Shaping an antibody interface for cysteine-rich repeat secretory protein 38

Lysine and arginine side chains are costly to remove from water unless they find polar partners, whereas aliphatic groups favor burial. A binder meets both kinds side by side at this site on the Gnk2-homologous domain of Arabidopsis thaliana cysteine-rich repeat secretory protein 38.

The target sequence is: FENRFYLYNVKNVSDPSTFNSQTKALLTELTKKATTRDNQKLFATGEKNIGKNKLYGLVQCTRDLKSITCKACLNGIIGELPNCCDGKEGGRVVGGSCNFRYEIYPF

The starting antibody Fv is: VH: EVQLVESGAEVKKPGSSVKVSCKASGYTFSDSNVHWVRQAPGQGLEWMGGIDLDIDEPYYAQKFQGRVTITADESTSTAYMELSSLRSEDTAVYYCARLNLNGMVLFDVWGQGTTVTVSS VL: QSALTQPASVSGSLGQSVTISCTGTSSDIGRYSSVSWYQQHPGKAPNLMIYETTRHSGVSNRFSGSKSGNTASLTISGLQAEDEADYYCSSDGEGNSFVFGGGTKLTVL

Folding the sequences together gives this model.
Amino acid sequence: FENRFYLYNVKNVSDPSTFNSQTKALLTELTKKATTRDNQKLFATGEKNIGKNKLYGLVQCTRDLKSITCKACLNGIIGELPNCCDGKEGGRVVGGSCNFRYEIYPF
Amino acid sequence: EVQLVESGAEVKKPGSSVKVSCKASGYTFSDSNVHWVRQAPGQGLEWMGGIDLDIDEPYYAQKFQGRVTITADESTSTAYMELSSLRSEDTAVYYCARLNLNGMVLFDVWGQGTTVTVSS
Amino acid sequence: QSALTQPASVSGSLGQSVTISCTGTSSDIGRYSSVSWYQQHPGKAPNLMIYETTRHSGVSNRFSGSKSGNTASLTISGLQAEDEADYYCSSDGEGNSFVFGGGTKLTVL
Repeated sequence: FENRFYLYNVKNVSDPSTFNSQTKALLTELTKKATTRDNQKLFATGEKNIGKNKLYGLVQCTRDLKSITCKACLNGIIGELPNCCDGKEGGRVVGGSCNFRYEIYPF
Repeated sequence: EVQLVESGAEVKKPGSSVKVSCKASGYTFSDSNVHWVRQAPGQGLEWMGGIDLDIDEPYYAQKFQGRVTITADESTSTAYMELSSLRSEDTAVYYCARLNLNGMVLFDVWGQGTTVTVSS
Repeated sequence: QSALTQPASVSGSLGQSVTISCTGTSSDIGRYSSVSWYQQHPGKAPNLMIYETTRHSGVSNRFSGSKSGNTASLTISGLQAEDEADYYCSSDGEGNSFVFGGGTKLTVL
């Protein structure tokens, strides 16, 4: 969408194919957690082991969204991973109503 | 390629129940949302409810709360809508539709519709 | 009746343009909801035409959508006989619900 901001860590991972798929998997899982009926925060964090490293993720919607709209927003910006963050050790996409972030360090 | 195929027409008596099936093909069913919309003869579209299979959560329109049950069987890629305590005003065509949640919120694929007739 | 208000019918001559309105509240149409438009020919399932201002794949560029305040509009230019159908707007509502407008019958003269 028009008001998207991309931030990424300039460091490249050694196995982009695996890292990219694991990043998408984590953010998709967090989108589930953020949008369940009993989650009133529209927010989730989590982590996933990748080889010797840990991947840390965060997804968040503005509090005024419904859970279904939040899921649509997060799915939309997660689709930007190839454009923003291919093979990068960290990244963030900030849309008008939702954002995600991932890094290989806690944040 | 993406299709939703519904079960055949039904004739029911008042007070009984009907269960309509909606078989999906051509896409990943387990991550999807299936919703149900009905249309009485000569009337407009009316949303009944849906199910988000990704998080296993059903949603029901208030008008149908307590009478409608929406379920799915991932092994057969089939969603179901069961409406109980049927009345003559439940005579309608019942559509299933896929809710697309990739950046937008819309119904992009529809079943062919199932005619349910409720008469004594 | 629905929470989204559409005219019951509109008509236009071949080659002309028509606009179908869909009016709701700020929570129905305003900044928090996505509006979509569906075409339905007699005896057929609805077919997605427009979401917000974007045409669905395969939809003629004669169809356009717009939104201003609490009103969404579908404009069909260069009217053709096959455009004669019922048109519905839809939006997401409270509690992850959905609502359809009452529908508009388009007659091509």

Binder residues are marked HC or LC for the heavy or light chain, and unmarked residues belong to the target. Numbering is sequential along each chain. All structures and outcomes are computed rather than measured, each effect coming from a comparison of predicted interfaces. Each design is made from, and compared with, the best so far, called the parent sequence.

At the start, HC D52 forms a salt bridge with K71, HC D54 pairs with K32 and K71, and HC I55, HC E57 and HC P58 meet the stretch from K32 to R37. HC L99, HC L101, LC N96 and LC F98 surround I68, on a helix whose A72 backbone bonds to HC G103. LC Y32 and LC D92 reach the preceding loop at D64 and K66.

The first design, LC S33→D + LC G93→A, gives a predicted gain and becomes the parent sequence. LC position 33 makes no consistent contact either way, and the alanine gives up the glycine's backbone hydrogen bond to K66. HC V105 settles against T69, while HC D54 loses its packing and salt bridge with K32. These exchanges do not clearly explain the gain.

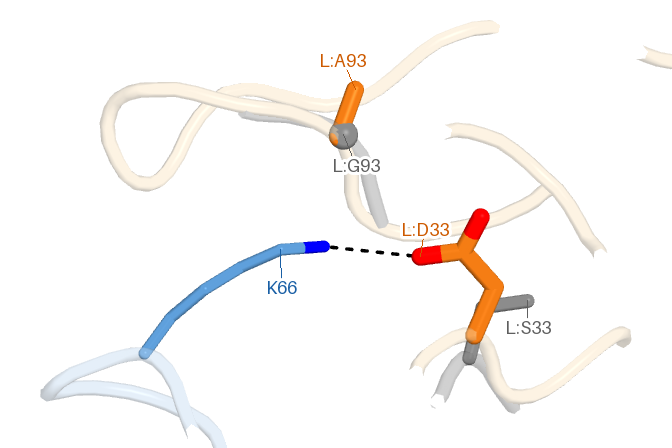
LC G93→A and LC S33→D are shown with K66, with old side chains gray, new ones orange and target residues blue. In every panel, a dashed line is a polar contact in that particular model; the text goes by what most predictions agree on, which may be fewer bonds.

HC E57→T + LC D92→Y produces a predicted loss. Threonine still rests against R37 but lacks the salt bridge that glutamate makes in this parent, and tyrosine trades the K66 salt bridge for contact with T69. Poorer charge pairing is a plausible cause, though neither mutation is isolated.

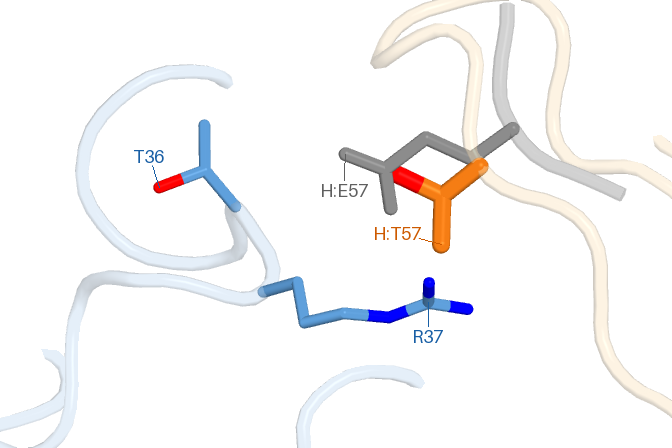
HC E57→T is shown with T36 and R37.

With HC D52→E + HC G103→N, the predicted loss is large. The parent residues bond to K71 and the A72 backbone, but the variant cannot be placed reliably on the target. One possibility is that a side chain at HC position 103 obstructs the close approach that glycine allows.

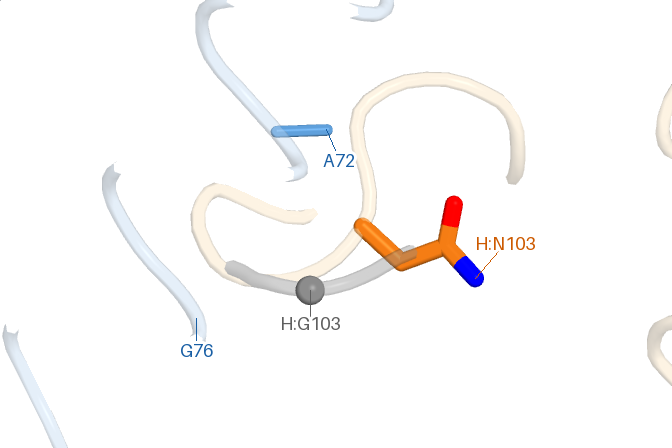
HC G103→N is shown with A72 and G76, the variant laid onto the parent's pose.

HC E57→W + HC P58→W + LC R31→H leads to a predicted loss. HC W57 lies against R37 without a salt bridge, HC W58 loses the backbone hydrogen bond to that arginine, and LC position 31 still only grazes D64. The added aromatic bulk apparently fails to repay the lost polar contacts.

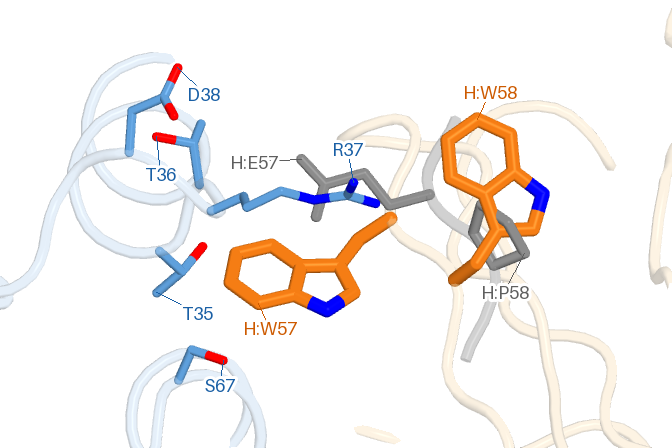
HC E57→W and HC P58→W appear with T35, T36, R37, D38 and S67.

HC E57→D + HC N102→Y brings a large predicted loss. The shorter acid keeps the R37 salt bridge, and tyrosine leans on N75, which asparagine hardly reached. However, HC I55 leaves K32, HC L101 leaves K71, and HC D54 loses a backbone hydrogen bond to K32, suggesting that the mutations unsettle neighboring contacts.

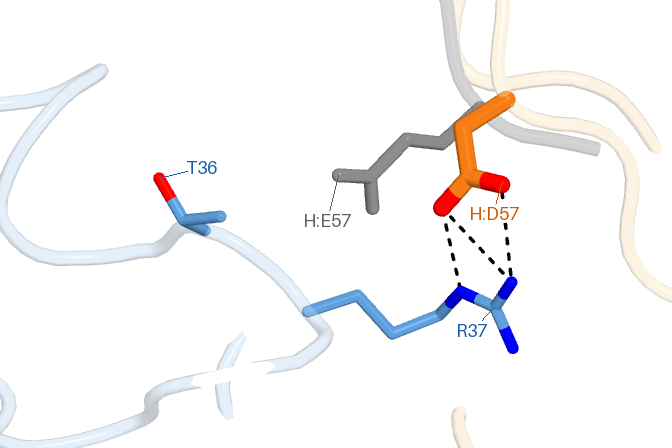
HC E57→D is drawn with T36 and R37.

For LC D33→S + LC D92→V, the result is a large predicted loss. The antibody adopts a different pose, with valine against I68 and T69 in place of aspartate paired with K66, and the restored serine skimming A72 and G76. Removing both acids may leave the light chain less able to hold its position near K66.

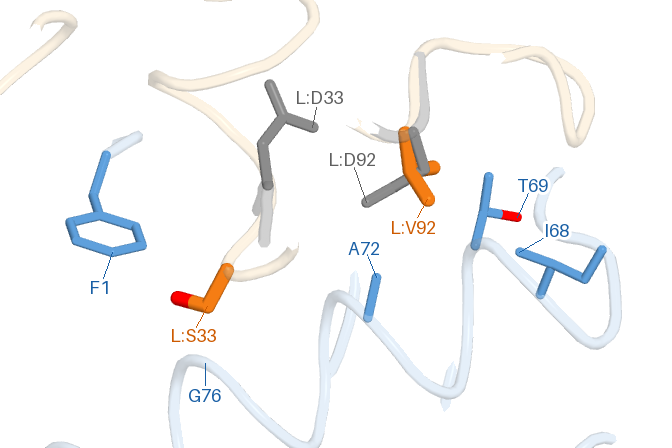
LC D92→V and LC D33→S appear with I68, T69, A72 and G76, the old binder laid onto the new pose.

HC P58→T + LC D28→N yields a predicted gain, and both mutations are carried forward. Threonine keeps proline's backbone hydrogen bond to R37, LC position 28 still makes no lasting contact, and HC E57 loses its salt bridge to R37. The contacts do not account for the improvement.

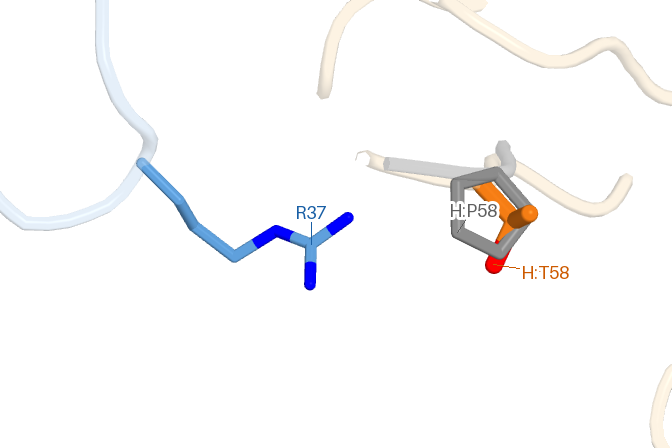
HC P58→T is shown with R37.

HC T58→D + HC G103→L causes a large predicted loss. Aspartate preserves the backbone bond to R37, whereas leucine loses the glycine's bond to the A72 backbone. As with asparagine earlier, a side chain here may keep CDR-H3 from the helix, although both glycine replacements come with another mutation.

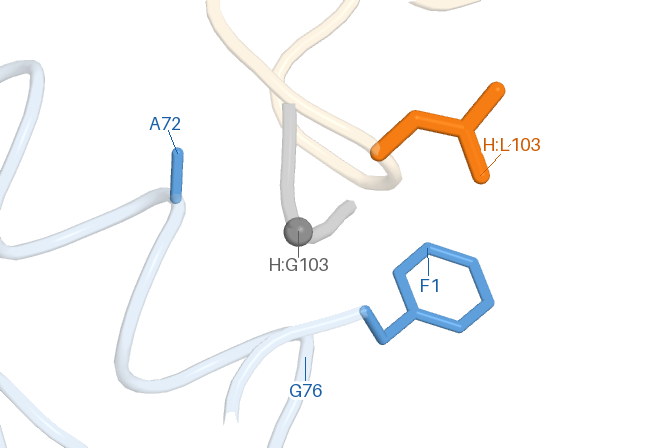
HC G103→L is drawn with F1, A72 and G76.

Combining HC D52→Y + LC N96→L gives a large predicted loss. Both new residues contact I68, but the K71 salt bridge and the hydrogen bond to the I68 backbone disappear. The pose shifts, shedding contacts with K66, T69 and A72. The original polar groups may help to align the interface in a way that hydrophobic contact alone does not.

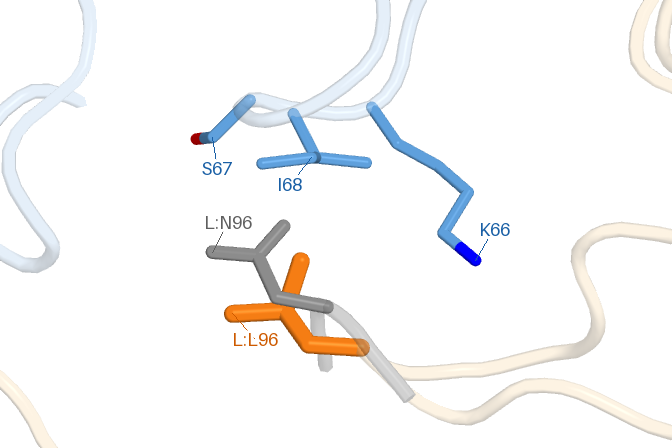
LC N96→L appears with K66, S67 and I68.

HC I55→R + HC L99→V + LC D92→S results in a large predicted loss. In a different pose, arginine bonds to the N39 backbone instead of covering K32 and T36, the shorter valine scarcely reaches I68, and serine lacks the K66 salt bridge. Making the binder more positive probably suits this basic site poorly, but lost packing could also contribute.

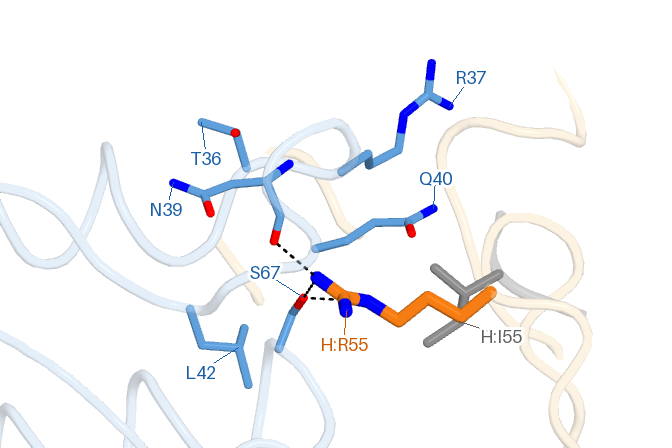
HC I55→R is shown with T36, R37, N39 and Q40, the old binder laid onto the new pose.

With HC L101→I + LC F98→T comes a large predicted loss. Isoleucine keeps the leucine's contacts with I68, A72 and N75 and adds K71, while threonine loses the phenylalanine's hold on I68. HC V105 also leaves T69, and LC D92 loses its K66 salt bridge. The contacts point toward the small, polar threonine, without clearing the isoleucine.

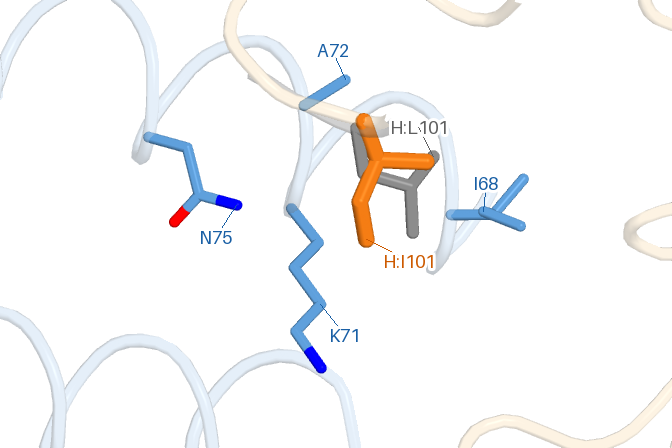
HC L101→I is drawn with I68, K71, A72 and N75.

HC M104→L + LC N96→D shows a predicted loss. HC position 104 remains marginal to the interface, and aspartate keeps the asparagine's I68 contacts while adding a hydrogen bond to the S67 backbone. The contacts alone give no reason for the loss, though partly burying a charge could cost more than the new bond returns.

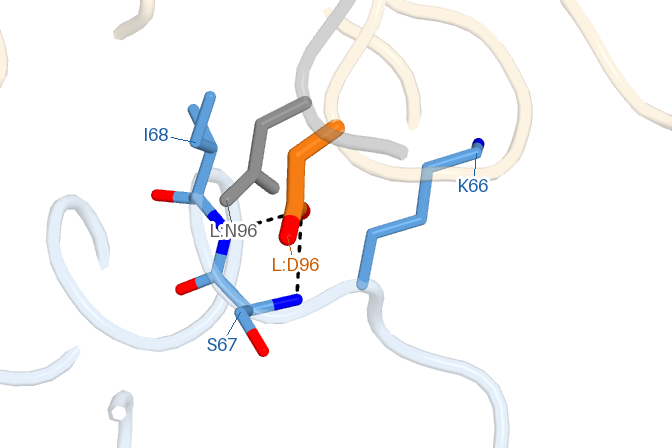
LC N96→D is shown with K66, S67 and I68.

The outcome of HC D52→E + HC Y59→F is a predicted loss. Glutamate still pairs with K71, and phenylalanine, like tyrosine, only brushes R37. Elsewhere HC E57 leaves T36 and LC N96 loses its bond to the I68 backbone, so the longer acid may preserve its salt bridge at some expense to the surrounding fit.

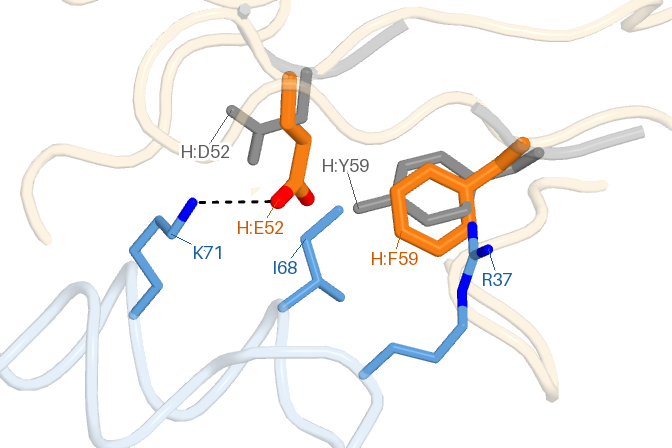
HC D52→E and HC Y59→F appear with R37, I68 and K71.

HC I55→L + HC Y59→H + LC Y32→L produces a predicted gain and becomes the parent sequence. HC L55 keeps contact with K32 and exchanges T36 for K71, plausibly fitting the lysines' aliphatic stems. Histidine adds a hydrogen bond to R37, while LC position 32 makes no persistent contact before or after. LC R31 now bonds to the D64 backbone and lies against K66 despite their like charges, and LC N96 loses its bond to the I68 backbone. Credit belongs to the combination.

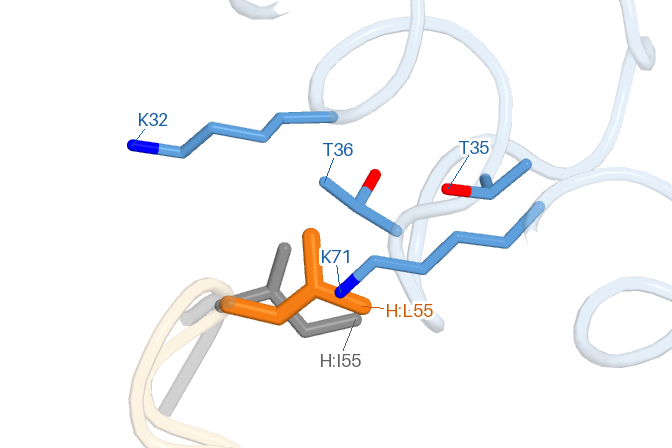
HC I55→L is drawn with K32, T35, T36 and K71.

For HC E57→T + LC N96→V, the predicted loss is large. Threonine loses the glutamate's packing against T36 and R37 and its bond to the R37 backbone, and valine largely withdraws from I68. Hydrogen bonds from HC T58 and LC R31 also go. These short, branched side chains seem to fit their places poorly.

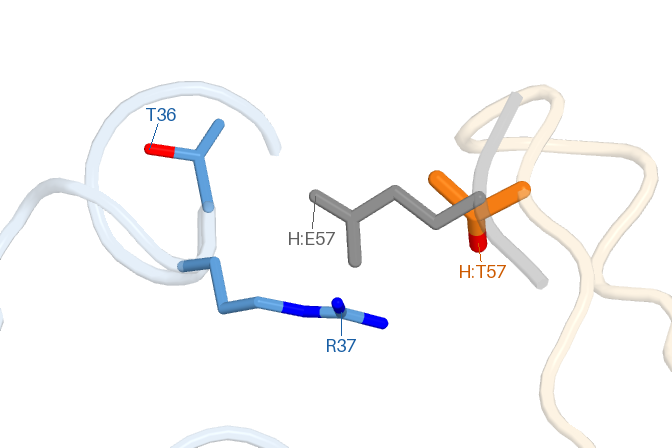
HC E57→T appears with T36 and R37.

HC D31→E + HC H59→Y + LC D92→V leaves the prediction essentially unchanged, and the parent sequence is kept. HC position 31 stays out of contact, tyrosine loses the R37 hydrogen bond, and valine touches K66 without pairing its charge. LC D33 takes over that salt bridge, LC R31 moves away from D64 and K66, and LC N96 regains its bond to the I68 backbone, so the changes may cancel.

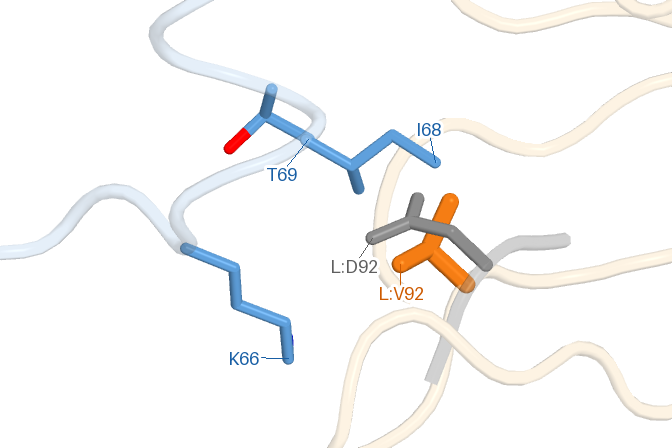
LC D92→V is shown with K66, I68 and T69.

HC H59→Y + LC D92→V gives neither a clear predicted gain nor a loss, and is not retained. Much the same exchange of contacts occurs, suggesting that HC D31→E mattered little. LC D33 again pairs with K66, which may explain why the same valine fared badly when that aspartate was removed with it.

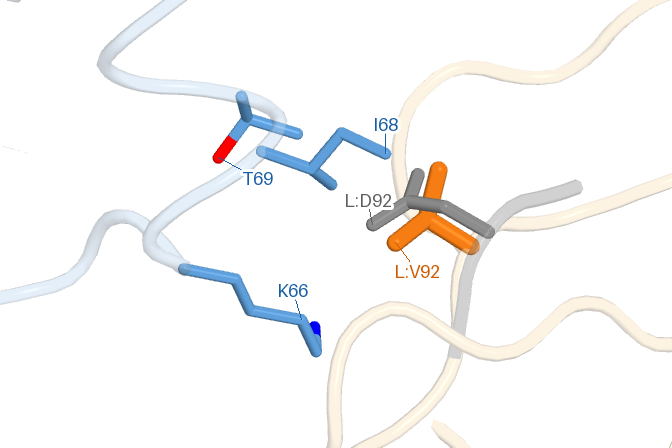
LC D92→V is drawn with K66, I68 and T69.

LC N96→S + LC F98→L is predicted to be roughly neutral, so the parent sequence stands. Serine maintains contact with I68, leucine reaches it only lightly, and LC R31 loses its packing against K66. The aromatic ring is thus dispensable in this setting, perhaps because leucine, unlike the earlier threonine, keeps the position hydrophobic.

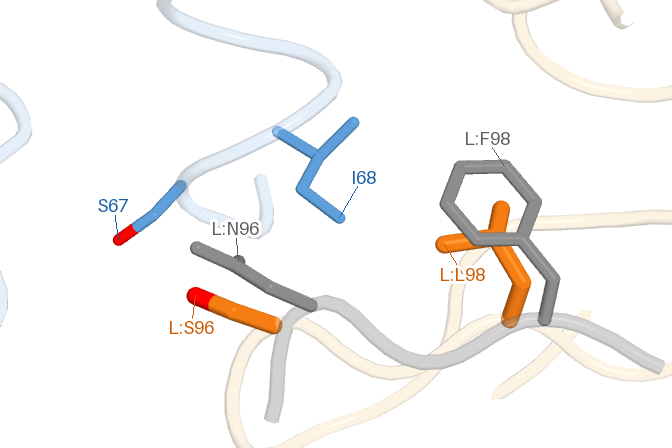
LC N96→S and LC F98→L appear with S67 and I68.

The best design overall carries HC I55→L + HC P58→T + HC Y59→H + LC D28→N + LC Y32→L + LC S33→D + LC G93→A. It shows a large predicted gain over the start, with a confidently modelled interface.

Its sequence is: VH: EVQLVESGAEVKKPGSSVKVSCKASGYTFSDSNVHWVRQAPGQGLEWMGGIDLDLDETHYAQKFQGRVTITADESTSTAYMELSSLRSEDTAVYYCARLNLNGMVLFDVWGQGTTVTVSS VL: QSALTQPASVSGSLGQSVTISCTGTSSNIGRLDSVSWYQQHPGKAPNLMIYETTRHSGVSNRFSGSKSGNTASLTISGLQAEDEADYYCSSDAEGNSFVFGGGTKLTVL

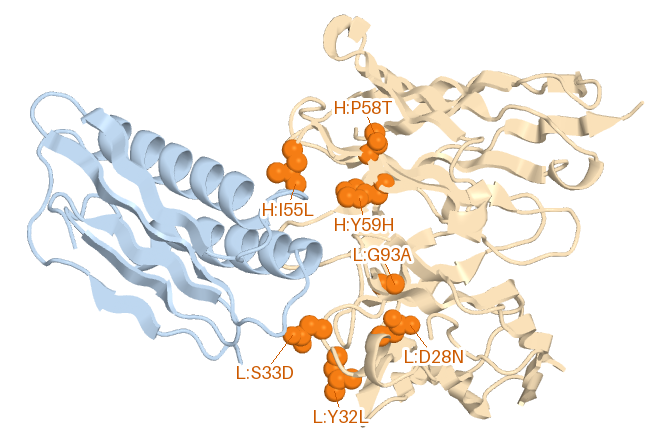
The final complex is shown with the target pale blue, the binder pale orange and side chains that differ from the start as orange spheres.

The predictions favor a binder that covers I68 with hydrophobic side chains and meets the surrounding lysines with acids. In CDR-H2 this means aspartates at HC positions 52 and 54 for K71 and K32, with HC L55 against the same lysines. HC E57, the backbone of HC T58 and HC H59 engage R37, and every design replacing that glutamate shows a predicted loss. In CDR-H3, HC L99, HC L101 and HC V105 cover the helix from I68 to A72, while glycine at HC position 103 appears to let the backbones meet.

On the light chain, the predictions favor an acid within reach of K66, from either position 92 or 33, a small neutral polar residue at 96, and phenylalanine or leucine at 98. They disfavor removing both of those acids, enlarging HC D52 or HC G103, placing arginine at HC position 55, and making LC position 96 aliphatic or acidic. Because the mutations come in combinations, these preferences remain inferences, but several designs suggest that a contact kept or added is worth little if the surrounding interface loses its fit.